# Reading an antibody interface on AlpA

A tryptophan sits near the end of a short helix, with acidic side chains and small alanines before it and proline-containing loops nearby. This site belongs to the target, the prophage CP4-57 regulatory protein AlpA from Micromonosporaceae. All structures and effects here are computed predictions, and real binding may differ.

Target sequence: MTRIPLMAIGEIRGRLGVGETRARVIVKRPGFPEPVWELSTGRVWLADEVEAWIAANRPDVAEPAEGDAGQ

Starting antibody Fv: VH: QVQLVQSGAEVKKPGASVKVSCKASGYTFTSSVMNWVRQAPGQGLEWIGWIITSSGRTKYNEKFKGRVTMTRDTSISTAYMELSRLRSDDTAVYYCATNLFYTKDGTDYWGQGTLVTVSS VL: DIQMTQSPSSLSASVGDRVTITCKASQNIDDYLAWFQQKPGKAPKALIYSASKLASGVPSRFSGSGSGTDFTLTISSLQPEDFATYYCQQRSSNGYTFGQGTKLEIK

The predicted pose of the binder on its target:
Amino acid sequence: MTRIPLMAIGEIRGRLGVGETRARVIVKRPGFPEPVWELSTGRVWLADEVEAWIAANRPDVAEPAEGDAGQ
Amino acid sequence: QVQLVQSGAEVKKPGASVKVSCKASGYTFTSSVMNWVRQAPGQGLEWIGWIITSSGRTKYNEKFKGRVTMTRDTSISTAYMELSRLRSDDTAVYYCATNLFYTKDGTDYWGQGTLVTVSS
Amino acid sequence: DIQMTQSPSSLSASVGDRVTITCKASQNIDDYLAWFQQKPGKAPKALIYSASKLASGVPSRFSGSGSGTDFTLTISSLQPEDFATYYCQQRSSNGYTFGQGTKLEIK
Repeated sequence: MTRIPLMAIGEIRGRLGVGETRARVIVKRPGFPEPVWELSTGRVWLADEVEAWIAANRPDVAEPAEGDAGQ
Repeated sequence: QVQLVQSGAEVKKPGASVKVSCKASGYTFTSSVMNWVRQAPGQGLEWIGWIITSSGRTKYNEKFKGRVTMTRDTSISTAYMELSRLRSDDTAVYYCATNLFYTKDGTDYWGQGTLVTVSS
Repeated sequence: DIQMTQSPSSLSASVGDRVTITCKASQNIDDYLAWFQQKPGKAPKALIYSASKLASGVPSRFSGSGSGTDFTLTISSLQPEDFATYYCQQRSSNGYTFGQGTKLEIK
């Protein structure tokens, strides 16, 4: 299955292992990547940009869950 | 073993450009971010910018915007930083440094540095 | 944009001493702060990420604390190999910022 190169807030929240309120605070930080689209269902980010932010700021959660590992 | 090997030292005149290369090995190049950092003689570290190696998207320190271009060639696992309109105060050691995706260890990896000397 | 101010600029200490270096941000950066060590002629090495988390392979005598604007790096029992310059770096914005550095010399 081809890895989806995009994340919405739910994917980010799951990736970081945080609750919804915490995730919404995090994505508003100036250093967090900007979303590349805003759809009627919500904002969309590039996964590699989110992973770059994780590598810099949250390497403690860097391993993705089994079955949805990034590339 | 993760390794970043940078191009050799350069001597430039004011007004010229320099392009420093950073060849990566020992990890998945496209699952990383490459930072560029410089250090003038006897001075502290200064962040220049980063490039996300998969997409080529960049962020630059505002001080260098308009004079710096970061690129990469994924086919040879190499990142580049080009600085134009050089001035004497651009004399520094230029480092590449990478943060790898999907590791928990918090370890960064640095190149050996490239001395760029700008003098008349 | 975000200024990072380290204190002190330099200090001298003896092997076995407890050493504390501070870093102050010009605005709230949460815990998005790293600490680096640099020895003469060498590239920097990451010690601490997320203000308080030890990077892999870094000795446990190093610790970090703080959030918001005030941060500390502590070496609990100074060793001869800790002779270096230390930098903080904020990562909470689109542009990262290093502090000016703290040179640690052995008496």

Numbering runs sequentially along each chain. Antibody residues are marked VH or VL. Each variant is compared with the parent, the best design so far.

## The acidic helix face

Is VH I52K a predicted upgrade?

Result: No, a large downgrade. In CDR-H2, VH I52 rests against target D48, E49 and A52. Lysine looks like a match for those acids, yet the model finds no reliable complex. This position may need nonpolar packing more than charge.

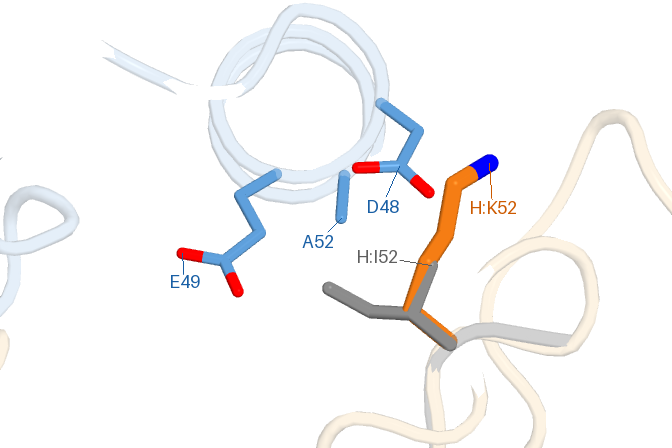
VH I52K overlaid on the parent's pose near target D48, E49 and A52, with the old side chain gray, the new one orange and target residues blue. Each close-up shows one of several predicted models, with close polar atoms joined by dashes; the discussion ignores those that don't recur across predictions.

## The loop around target G31

Is the predicted effect of VL S93R on affinity enhancing, neutral or detrimental?

Result: Strongly detrimental. VL S93, in CDR-L3, only grazes target P30 and G31, but arginine leaves the binding pose uncertain. There may be too little room for a long side chain.

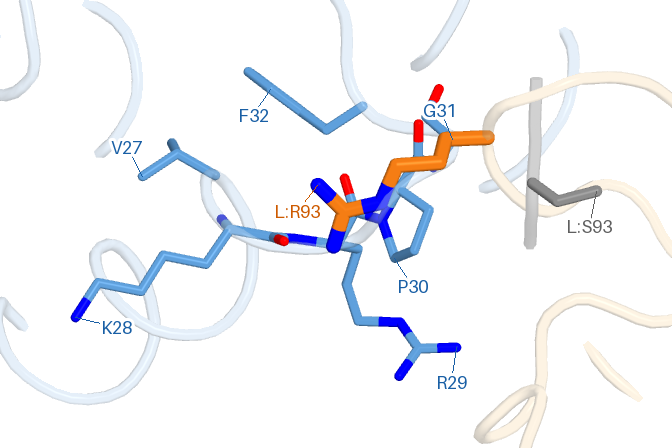
VL S93R overlaid on the parent's pose beside target V27 through F32.

How would you characterise the predicted binding of VL I29Q?

Result: Essentially unchanged. In CDR-L1, isoleucine brushes target R29, while glutamine makes no lasting contact. VL N28 loses its backbone hydrogen bond to target R29. VL S93 takes over from VL S92 in bonding to target G31, and packs against target P33. These shifts seem to cancel, and the parent stays.

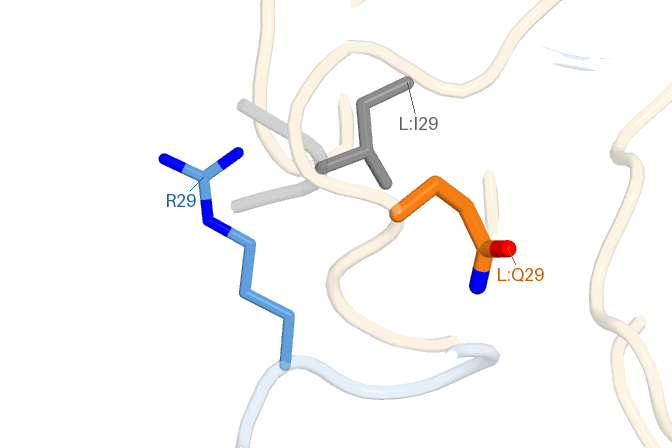
VL I29Q beside target R29.

## The target's C-terminal stretch

Does the model rate VH K104V an upgrade?

Result: No, a steep downgrade. This CDR-H3 lysine lies against target E63 and forms a salt bridge with it. Valine has neither the reach nor the charge, which may be why no dependable pose emerges.

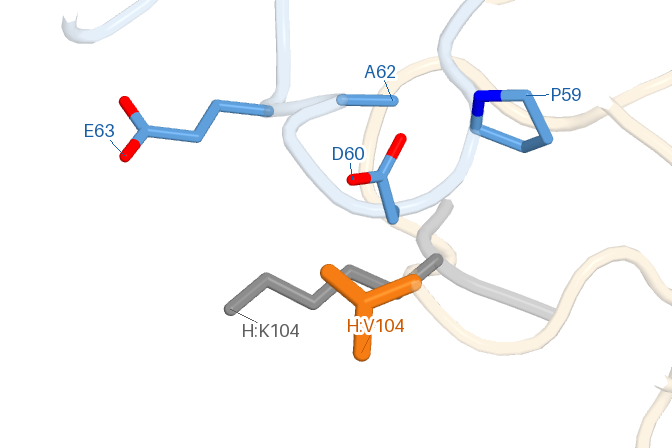
VH K104V near target P59, D60, A62 and E63.

## Between target R29 and W53

How would you classify the expected effect of VL Y32E on affinity?

Result: Enhancing. The CDR-L1 tyrosine packs against target R29, W53 and N57. Glutamate still touches W53 and N57, reaches G31, and adds a salt bridge to R29 and a hydrogen bond to W53. A carboxylate suits both arginine's charge and tryptophan's ring NH, which probably explains the gain.

VL D31 also pairs with target R29, while VH R57 loses its packing against target E49. The hydrogen bonds of VL N28, S92 and S93 shift as they did with VL I29Q, so that shift alone is an unlikely cause. This variant becomes the parent.

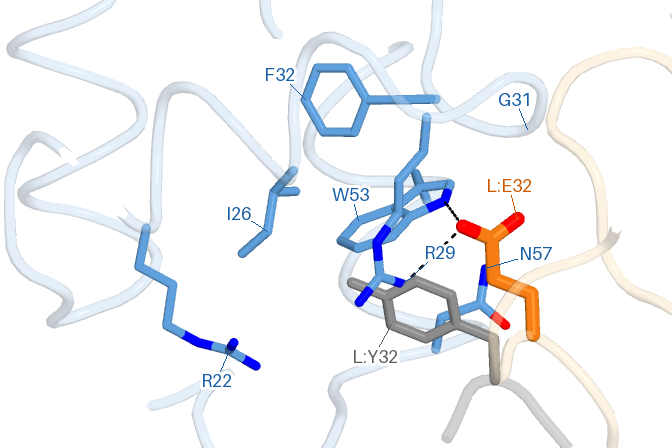
VL Y32E among target residues including R29, G31, W53 and N57.

## The contact with target P64

What binding outcome is predicted for VH Y102L?

Result: Severely impaired binding. In the parent, this CDR-H3 tyrosine rests on target P64. With leucine, the model cannot place the antibody reliably. Aromatic rings pack well against proline, and leucine may be a poor substitute for that flat face.

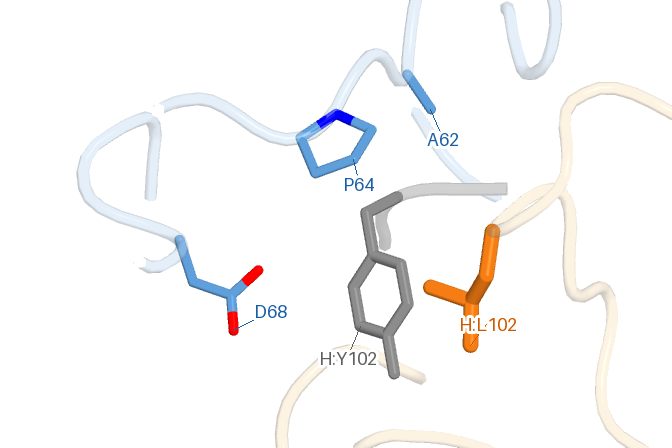
VH Y102L overlaid on the parent's pose near target A62, P64 and D68.

## Target D48 and the end of the helix

Is VH S55N expected to be an upgrade?

Result: No, a large downgrade. The CDR-H2 serine hydrogen-bonds to target D48, whereas asparagine only skims it. Both can donate a hydrogen bond, so the geometry of the short hydroxyl probably matters.

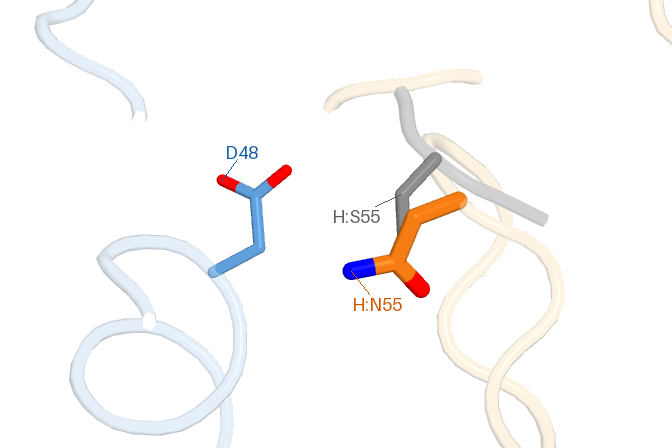
VH S55N beside target D48.

Is VH S55H + VL S50D predicted to enhance affinity, leave it alone or harm it?

Result: Strongly detrimental. In the parent, VH S55 bonds to target D48, and VL S50, in CDR-L2, bonds to the backbone of target N57. The double mutant has no trustworthy pose. Histidine may be too large, and aspartate would be a poor partner for a backbone carbonyl, but neither mutation can be blamed individually.

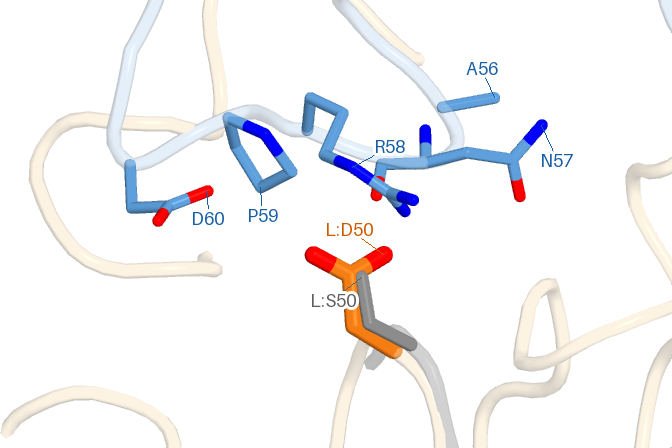
VL S50D overlaid on the parent's pose beside target A56 through D60.

## Facing target A56

How does predicted binding respond to VL Y96H?

Result: It is badly impaired. The CDR-L3 tyrosine makes only glancing contact with target A56, yet the smaller, more polar histidine yields no convincing complex. So slight a contact does not explain the loss.

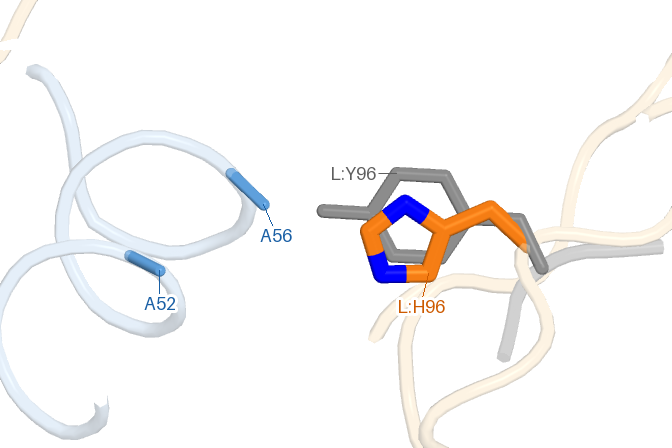
VL Y96H overlaid on the parent's pose near target A52 and A56.

Is VL Y96W an upgrade in the model?

Result: No, a large downgrade. A bigger ring replaces the tyrosine beside target A56, and the pose again becomes uncertain. Since both smaller and larger rings fare poorly, tyrosine may help shape the antibody's own binding surface.

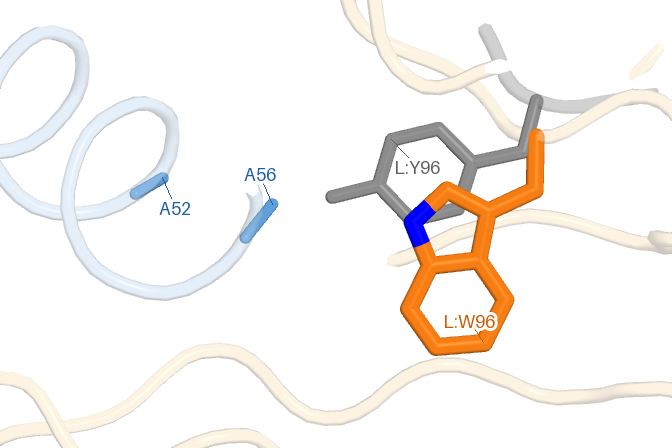
VL Y96W overlaid on the parent's pose near target A52 and A56.

## Charged and polar contacts along the helix

Which class fits the predicted effect of VH R57W on affinity?

Result: Detrimental. This CDR-H2 arginine packs against target L46 and forms a salt bridge with target E49. Tryptophan lies against E49 but keeps neither original interaction. Bulk apparently cannot make up for the charge pair and the reach to L46.

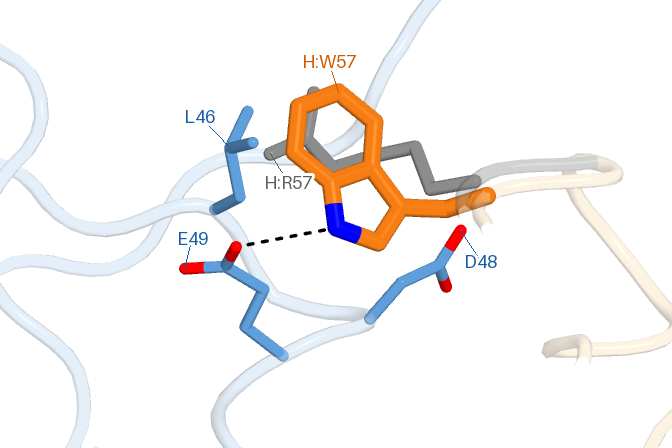
VH R57W near target L46, D48 and E49.

How would you characterise the modelled binding of VL R91N?

Result: Severely impaired. In CDR-L3, VL R91 packs against target A56 and hydrogen-bonds to its backbone, while its own backbone bonds to target N57. Asparagine gives no reliable pose. It may be too short to reach the exposed carbonyls at a helix end, which suit arginine well.

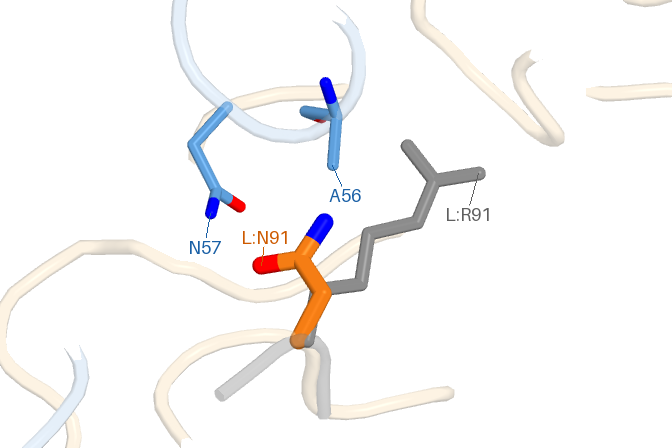
VL R91N overlaid on the parent's pose beside target A56 and N57.

## CDR-L3 along target P30 to E34

Is VL N94H a predicted upgrade?

Result: Yes, an upgrade. Asparagine only brushes target P30. Histidine hydrogen-bonds to the P30 backbone and packs against target E34, so its ring seems to supply both a donor and useful surface. This variant becomes the parent, carrying VL Y32E + N94H.

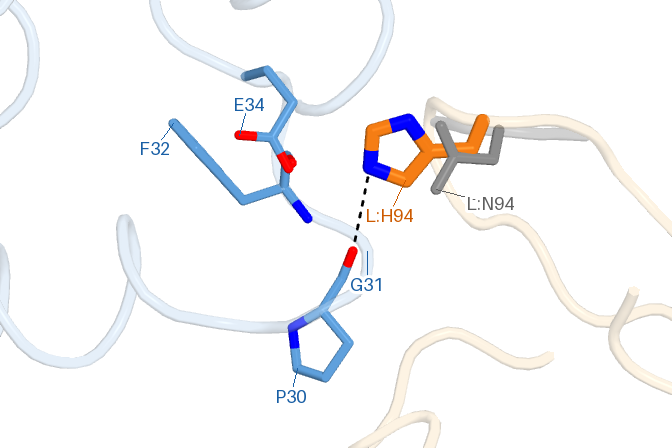
VL N94H beside target P30, G31, F32 and E34.

Is the expected effect of VL S93Q on affinity enhancing, neutral or detrimental?

Result: Strongly detrimental. In this parent, VL S93 hydrogen-bonds to the backbone of target G31 and F32 and packs against P33. Glutamine instead bonds to the P30 backbone and touches P30, G31 and E34.

VL H94 loses its contacts with target P30 and E34. VL E32 gains a bond to the target G31 backbone but loses its salt bridge to R29. Taken with VL S93R, this suggests that a long side chain here disturbs a close fit between the loops.

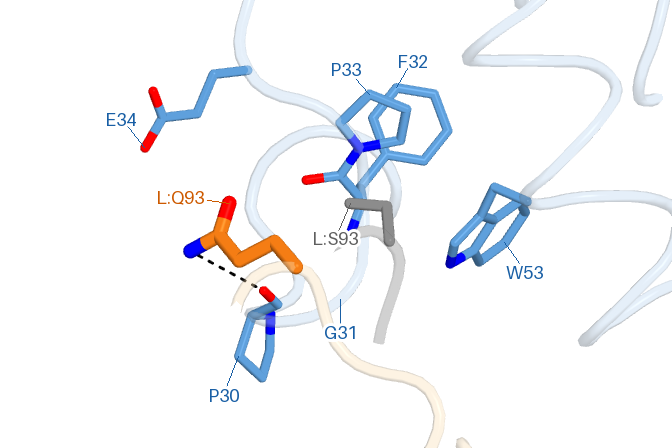
VL S93Q near target P30 through E34 and W53.

## VH packing against the helix

What binding outcome does the model give for VH I52L + N99L?

Result: Improved binding. VH L52 keeps isoleucine's packing against target D48 and E49 but loses A52. In CDR-H3, VH N99 barely reaches target A55, whereas leucine packs against A56. VH F101 also gains contact with target D48. Nonpolar side chains plausibly suit this alanine-rich face, but neither mutation is tested alone, so the gain belongs to the pair. Both are kept.

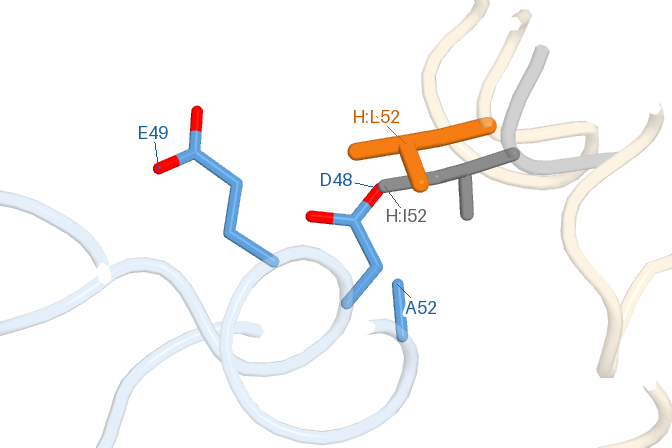
VH I52L beside target D48, E49 and A52.

## The complete interface

The best design combines VH I52L + N99L with VL Y32E + N94H. It is predicted to bind far better than the starting antibody, and the model is confident in its interface.

Final sequence: VH: QVQLVQSGAEVKKPGASVKVSCKASGYTFTSSVMNWVRQAPGQGLEWIGWILTSSGRTKYNEKFKGRVTMTRDTSISTAYMELSRLRSDDTAVYYCATLLFYTKDGTDYWGQGTLVTVSS VL: DIQMTQSPSSLSASVGDRVTITCKASQNIDDELAWFQQKPGKAPKALIYSASKLASGVPSRFSGSGSGTDFTLTISSLQPEDFATYYCQQRSSHGYTFGQGTKLEIK

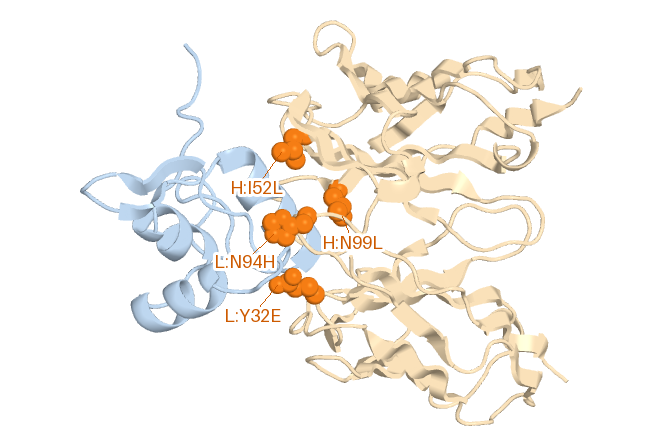
The final complex, with the target pale blue, the antibody pale orange and side chains that differ from the start as orange spheres.

## What this target wants

Along the helix, the predictions favor nonpolar packing from VH L52, L99 and F101, edged by precise polar contacts: VH S55 to target D48, VH R57 to target E49, and VL R91 and S50 to the backbone at the helix end.

Around target R29 they favor acidic side chains, especially VL E32, which also bonds to target W53. The adjoining loop suits a small serine at VL 93 and a hydrogen-bonding histidine at VL 94. The C-terminal stretch suits an aromatic VH Y102 against target P64 and a long VH K104 beside target E63, although that lysine only packs in the final model, without its salt bridge.

The predictions argue against lysine at VH 52, larger side chains at VH 55 or VL 93, and trading away the long basic residues at VH 57, VH 104 and VL 91. They also favor keeping VL Y96, since a residue that hardly meets the target can still be costly to change.